Designing a nanobody against an ArsR family regulator

How does a protein grip a surface where charged and oily groups lie side by side? At this site on an ArsR family transcriptional regulator from Pseudomonadota, aspartate, glutamate and arginine sit among valines and tyrosines. A binder that covers them must make up for the water it strips from the charges while fitting the nonpolar patches. All structures and binding changes described here come from computation, and none has been measured.

Target sequence: MDAFSIQKARREQTRWRVLCWLDAHRPERMTDLALLALVQTLYQDATIHELQRELDYLADRNLLSIKRKGERWAMRLTYQGVDIVEYTVPCPDGIGRPKNPA

Starting nanobody: QVQLQESGGGLVQAGGSLRLSCAASGRTFRIRGMGWFRQAPGKEREFVAAIRWHRGDTKYVDSVKGRFTISRDNSKNTVYLEMNSLKPEDTAVYYCGAKVKKGPDYETESQYDYWGQGTQVTVSS

Computed backbone of the complex, before any changes:
């Protein structure tokens, strides 16, 4: 198992878990700092910059929206993001959604 | 926890209409969809209609298509089943279910996490 595969899995898992945590907080937005604390339960060394890259990845695909006020970001799922989390559409590549819902 | 209360059942002549209601209370923010199922004597509970909570798209069993309409009122956490052109074979206890589970299946009984007590619909000929 090589480092490239480990980093790919980490990015894909982070993207999925972000969508799940935002789903659990609907309809309220979550801040990037709150999400970072949660990501750090999986990846202790996660940084805010690492998280923000994955948030931009998801926003570029219209799975969440980001409200930026200075250095603080607040996120909410879009309808398309909800569809992914609810397993009502196929999951796009790059997101580590488990094959079956829990 | 989610609680469901059905109402609107009764006795009606063939060709008639009824409107069932199902009011949800409690932790309703968890609901991903609602469905109506029915159970006639000696038969298993069968799917009738379902509605997705956030998108509002609907599904129906073929035998009720064009006669029944499921709808919802988001402000009241309530779903409705408007039943028109009723037939004696529609006679059953109608149950409202709330789905909290993730997944695309809205037609299978086991996908629903909370149920009402049921309301009797009797269609006389």

Numbering runs sequentially along each chain and follows no antibody scheme. At the start, the binder's Arg32 (CDR1) forms salt bridges with target Asp23 and Glu86, close to the like charge of target Arg26. In CDR2, Arg52 and Arg55 pair with target Asp83. In CDR3, Lys102 rests on target Val85 and Glu86, and Gly103 makes a backbone-to-backbone hydrogen bond with that glutamate. Each candidate alters the binder and is compared with the best design so far.

What does R52H do in CDR2? Prediction: binding is expected to be much weaker. The binder's Arg52 pairs with target Asp83 and both touches and hydrogen-bonds to target Thr88. With histidine, the complex cannot be modelled reliably. A shorter, mostly neutral side chain probably cannot span the same partners.

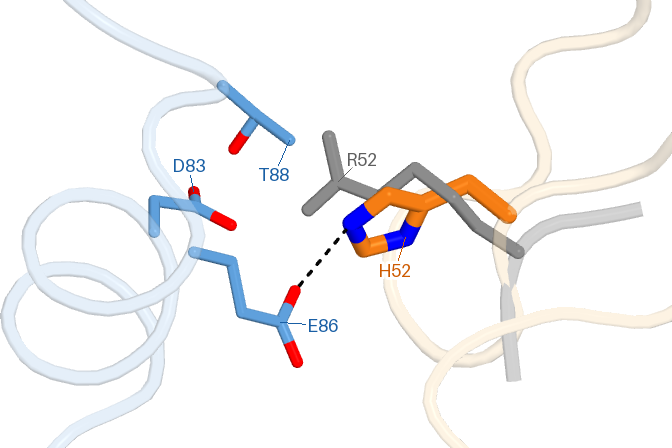
R52H near target Asp83, Glu86 and Thr88, with the old side chain gray, the new one orange and target residues blue. The close-ups each come from a single predicted structure, whose polar contacts are dashed; the description keeps to bonds found in a majority of the models.

How does K102R fare in CDR3? Prediction: modelled affinity is essentially unchanged, so lysine stays. Lysine lies against target Val85 and Glu86. Arginine keeps the Val85 contact, hydrogen-bonds to its backbone and reaches target Asp23 for a salt bridge, but leaves Glu86. Either long, positive side chain seems to serve.

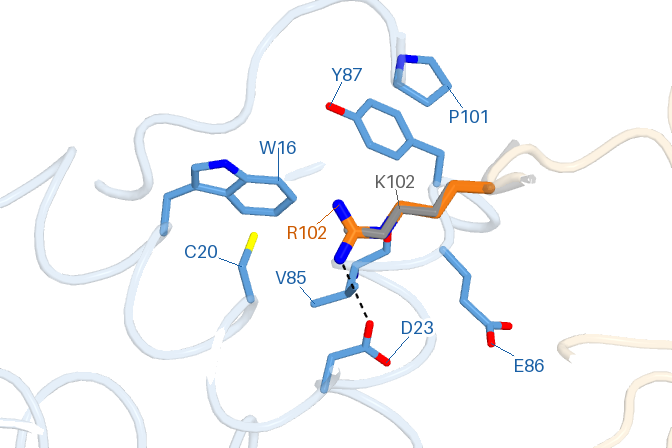
K102R among target Asp23, Val85 and Glu86.

What about G103R, one step along the loop? Prediction: it is expected to reduce affinity. The binder's Gly103 bonds through its backbone to target Glu86, whereas the arginine variant has no dependable placement. Glycine may allow a close approach that a side chain obstructs.

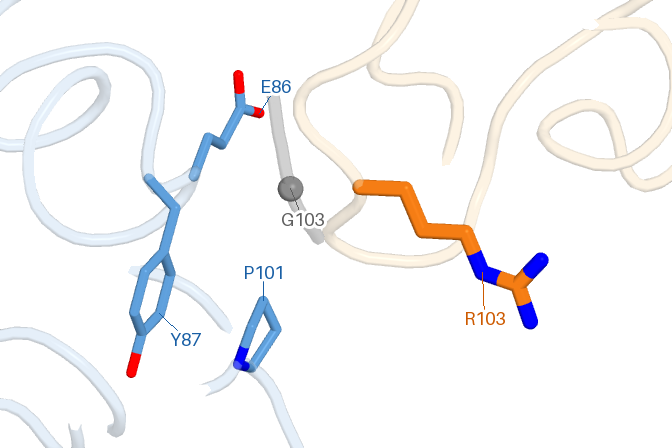
G103R beside target Glu86, Tyr87 and Pro101.

Does K99R, also in CDR3, make a difference? Prediction: it is predicted to strengthen binding, and it is carried forward. Neither lysine nor arginine touches the target consistently, so the contacts do not explain the gain.

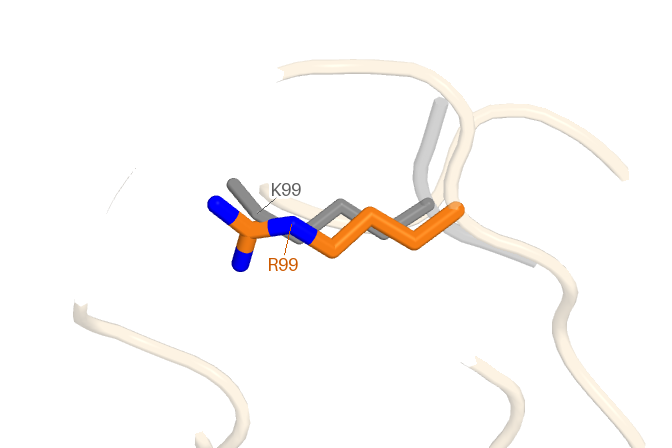
K99R, with no target residue close enough to draw.

What happens when K102E reverses a charge? Prediction: the candidate scores far below the best design so far. The binder's Lys102 now lies against target Val85, Glu86, Tyr87 and Pro101, while the glutamate variant yields no trustworthy complex. Repulsion from target Asp23 and Glu86 is a likely cause.

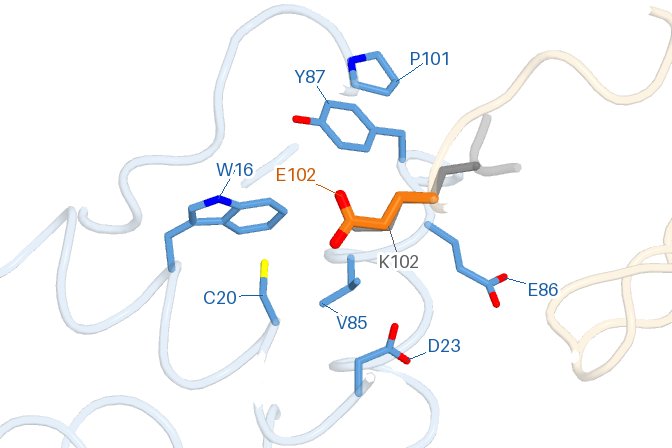
K102E near target Asp23, Val85, Glu86, Tyr87 and Pro101.

How does H54Y + G103Q + P104M compare? Prediction: affinity is expected to fall sharply. Beforehand, the binder's His54 in CDR2 touches and hydrogen-bonds to target Arg26, Gly103 bonds to target Glu86, and Pro104 grazes target Tyr87 and Thr88. Afterwards, the binder's position is uncertain. Losing glycine may contribute, but the substitutions cannot be separated.

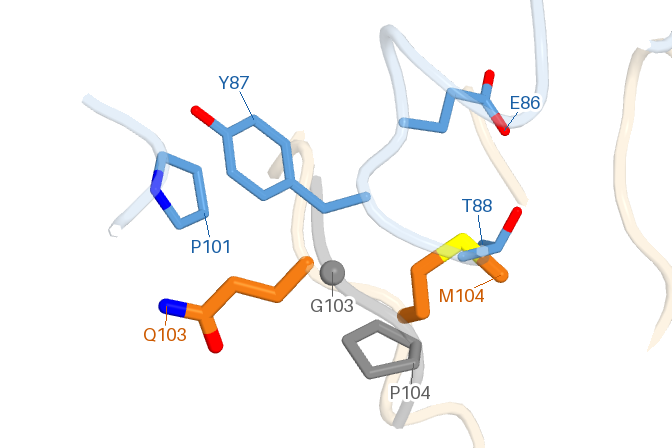
G103Q and P104M laid onto the earlier design's pose, near target Glu86, Tyr87, Thr88 and Pro101.

What follows from R32M + R52K + P104I? Prediction: predicted binding is much weaker, and no reliable complex emerges. Methionine cannot reproduce the salt bridges from the binder's Arg32 to target Asp23 and Glu86. Lysine keeps the charge of Arg52 but has fewer hydrogen-bond donors for target Asp83, Glu86 and Thr88, and isoleucine replaces a proline at the interface's edge. Any of these could be responsible.

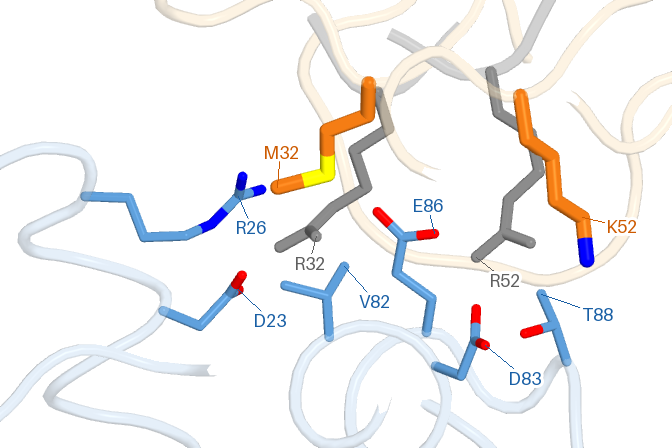
R32M and R52K near target Asp23, Arg26, Asp83, Glu86 and Thr88.

What of F29L + D57R + T108S, one substitution in each CDR? Prediction: the set is expected to enhance affinity, and all three are kept. None of these positions holds a steady target contact before or after. Elsewhere, the binder's Arg30 meets target Ala24, and His54 gives up resting on target Arg26 to lie against target Tyr79 and bond to its backbone. The binder's Arg52 and Lys102 lose their contacts with target Glu86. Trading a negative charge for a positive one may suit this acidic site, though no substitution can take the credit alone.

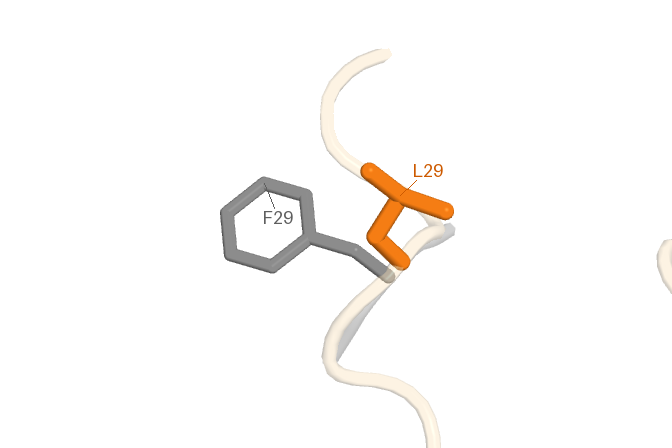
F29L, with no target residue near enough to show.

How does H54N play out in CDR2? Prediction: modelled binding is stronger, and asparagine is carried forward. Like histidine, it lies against target Tyr79 and Val82 and hydrogen-bonds to the Tyr79 backbone and target Asp83. The binder's Lys102 also regains contact with target Glu86. With the same partners at position 54, the reason is unclear, but the smaller amide may fit them more comfortably.

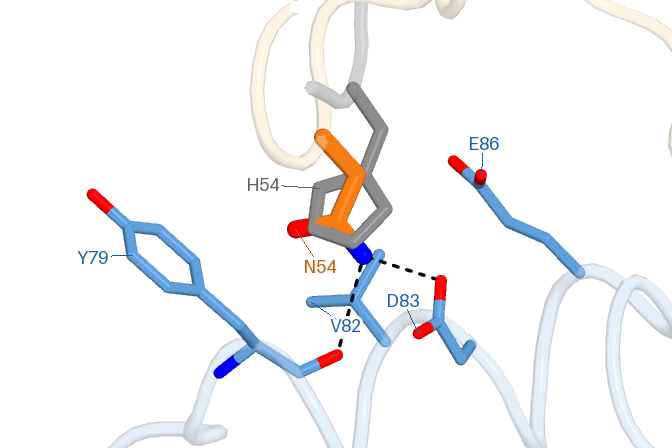
H54N among target Tyr79, Val82, Asp83 and Glu86.

What does R32Y + N54S + K102M bring? Prediction: the candidate scores far below the best design so far and has no well-defined placement. It removes the charges of the binder's Arg32, paired with target Asp23 and Glu86, and Lys102, lying on target Val85, Glu86 and Pro101. Serine also shortens the side chain that reaches target Tyr79 and Asp83. Lost charge is a plausible cause, but is not isolated here.

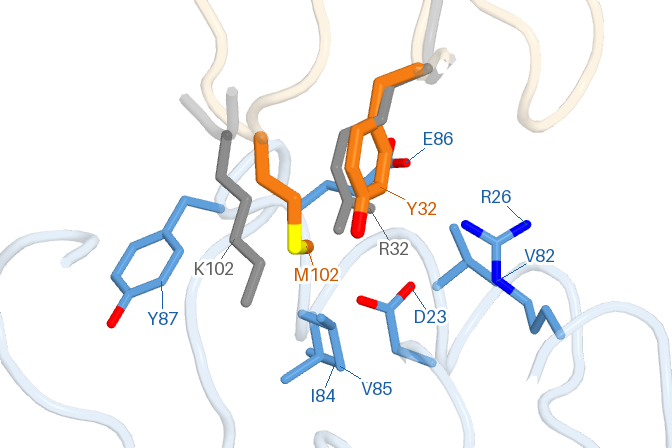
R32Y and K102M laid onto the earlier design's pose, near target Asp23, Arg26, Val85 and Glu86.

Does Q111I in CDR3 matter? Prediction: it is predicted to strengthen binding and joins the best design so far. Neither residue makes lasting contact with the target, but the binder's Arg52 recovers its salt bridge with target Glu86. The effect is presumably indirect, perhaps through loop shape.

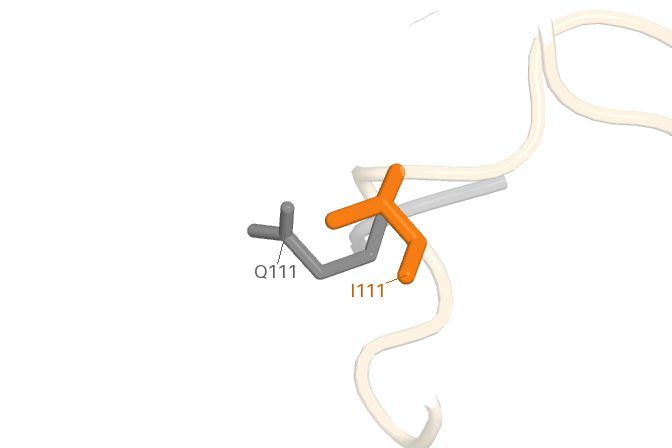
Q111I, with no target residue within drawing range.

What if K102Q puts a neutral amide in CDR3? Prediction: a large loss of affinity is expected. Glutamine hydrogen-bonds to target Asp23 but gives up lysine's contacts with target Val85 and Glu86. The binder's Arg32 also stops resting on Glu86, and Asn54 on target Tyr79. Since arginine is tolerated and glutamate is not, position 102 appears to need positive charge.

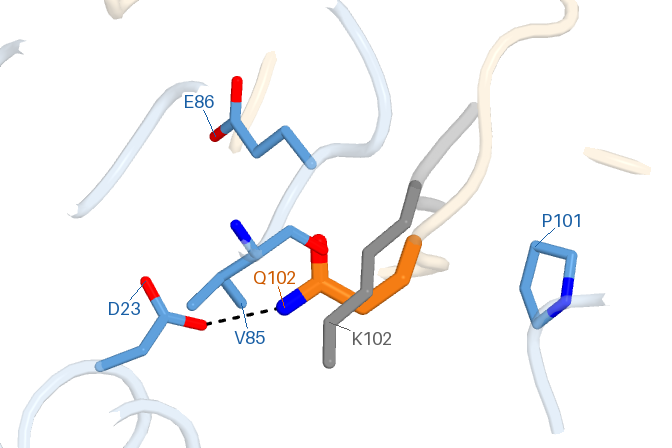
K102Q near target Asp23, Val85, Glu86 and Pro101.

How does L29M + N54M + R55W fare? Prediction: computed binding is far weaker, with no credible arrangement of the complex. The binder's Leu29 has no steady contact to lose. In CDR2, however, methionine cannot copy Asn54's side-chain hydrogen bonding, and tryptophan cannot form Arg55's salt bridge with target Asp83. That aspartate may be left short of polar partners.

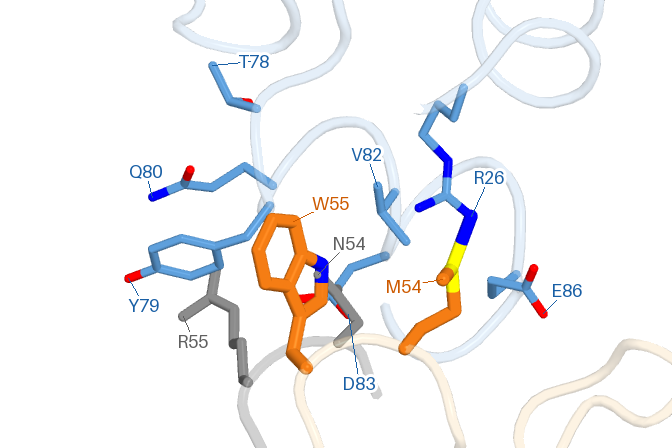
N54M and R55W near target Tyr79, Val82, Asp83 and Glu86.

And N54V + R55Q + G103V? Prediction: this set is expected to reduce affinity greatly. The binder's Val54 touches target Arg26, Tyr79 and Val82 without asparagine's hydrogen bonds. Gln55 moves from Tyr79 to Val82 and replaces the salt bridge to target Asp83 with hydrogen bonds to Asp83 and Glu86. Val103 only brushes target Glu86, losing the backbone bond. The binder's Lys102 shifts from Glu86 to target Asp23, and Pro104 settles on target Thr88. These new contacts apparently fail to offset the combined losses.

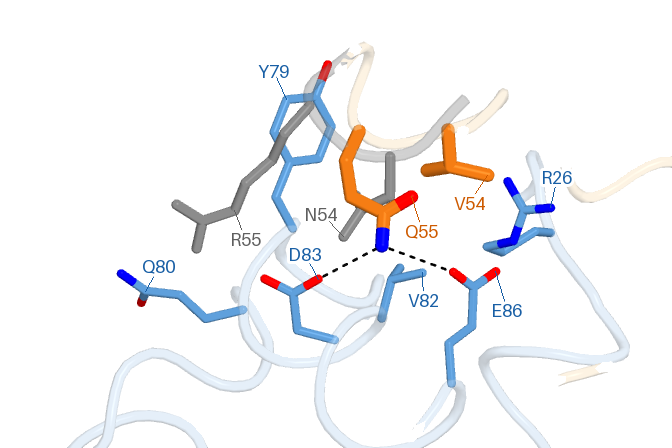
N54V and R55Q among target Arg26, Tyr79, Val82, Asp83 and Glu86.

What does R32I do in CDR1? Prediction: it is predicted to weaken binding. Isoleucine still touches target Glu86 and removes the like charge near target Arg26, but forfeits the salt bridges to target Asp23 and Glu86. The binder's Lys102 picks up Asp23, yet arginine's attractions seem worth more than its repulsion costs.

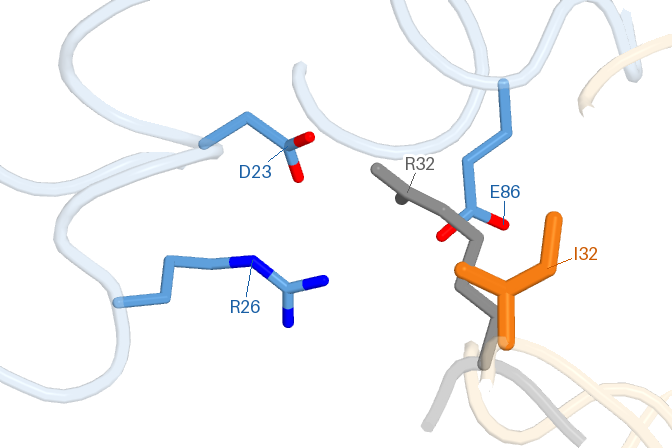
R32I beside target Asp23, Arg26 and Glu86.

How does R32P behave at the same spot? Prediction: modelled affinity drops steeply, and the binder cannot be placed with confidence. Proline also lacks the charge to pair with target Asp23 and Glu86. Its ring restricts the backbone as well, which may explain the heavier penalty.

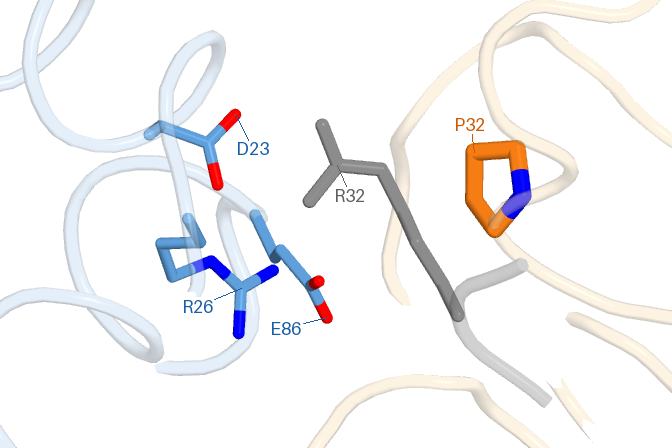
R32P next to target Asp23, Arg26 and Glu86.

What comes of R52N in CDR2? Prediction: predicted binding is much weaker. The binder's Arg52 pairs with target Glu86 and lies against target Thr88, whereas asparagine holds no consistent contact. As with histidine, it probably lacks the necessary reach and charge.

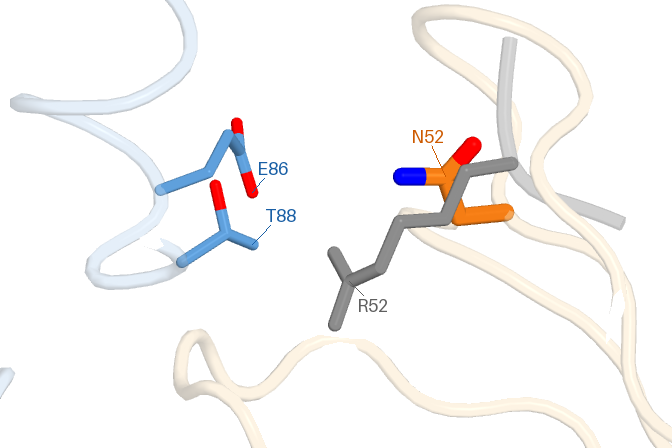
R52N near target Glu86 and Thr88.

How does the site respond to N54W? Prediction: the candidate scores far below the best design so far. Tryptophan leans on target Arg26, abandoning asparagine's contacts with target Tyr79, Val82 and Asp83. The binder's Arg55 gains contact with Asp83, while Lys102 leaves target Glu86. The indole seems too bulky for the niche that histidine and asparagine occupy.

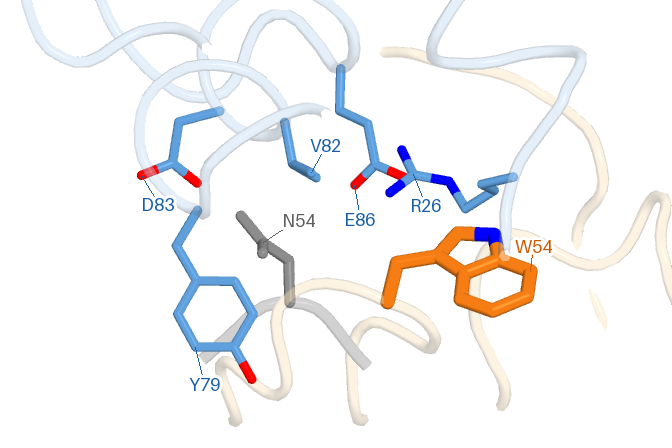
N54W among target Arg26, Tyr79, Val82, Asp83 and Glu86.

What about G103K in CDR3? Prediction: it is expected to weaken binding greatly. Lysine only skims target Glu86 and Ala102, and the backbone bond disappears. The binder's Arg32 and Lys102 stop resting on Glu86, although Lys102 pairs with target Asp23 and Arg30 bonds to the backbone of target Ala24. As with arginine here, added charge seems unable to replace glycine's close fit.

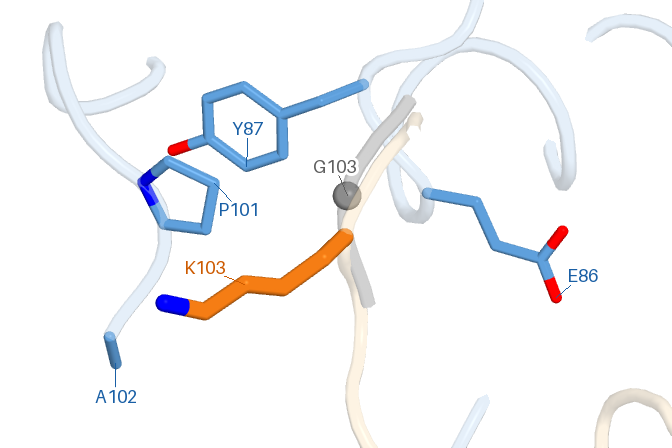
G103K near target Glu86, Tyr87, Pro101 and Ala102.

The best design overall carries F29L + H54N + D57R + K99R + T108S + Q111I. It is predicted to bind much more strongly than the starting nanobody, with a confidently modelled interface in which the binder's Arg57 now also pairs with target Asp83.

Final sequence: QVQLQESGGGLVQAGGSLRLSCAASGRTLRIRGMGWFRQAPGKEREFVAAIRWNRGRTKYVDSVKGRFTISRDNSKNTVYLEMNSLKPEDTAVYYCGARVKKGPDYESESIYDYWGQGTQVTVSS

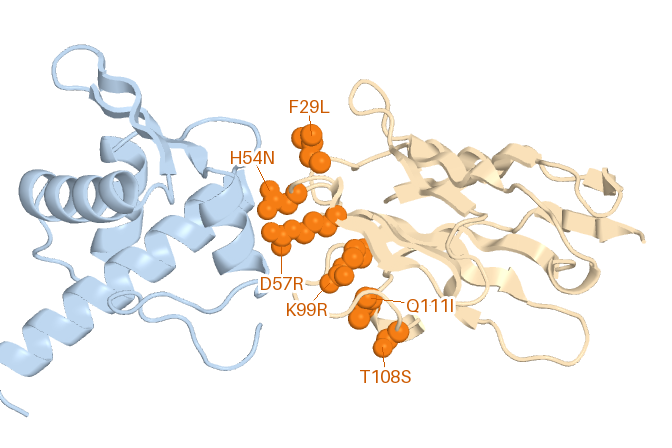
The whole final complex, with the target pale blue, the binder pale orange and side chains that differ from the start as orange spheres.

So what does this target want? The predictions favor long, positive side chains around its Asp23, Asp83 and Glu86. On the binder, that means arginine at 32 for target Asp23 and Glu86, arginine at 52 for target Glu86 and Thr88, and lysine or arginine at 102 beside target Val85. The binder's Arg55 and Arg57 pair with target Asp83, though neither is tested alone. Binder position 54 favors a compact, polar asparagine against target Tyr79, Val82 and Asp83, and position 103 favors glycine, whose backbone bonds to target Glu86.

The predictions argue against removing the binder's charge at 32, 52 or 102, placing a bulky indole at 54, or adding a long side chain at 103, even a positive one. They also favor Arg99 and Ile111, a reminder that binder positions with no steady target contact are worth exploring once the interface residues are in place.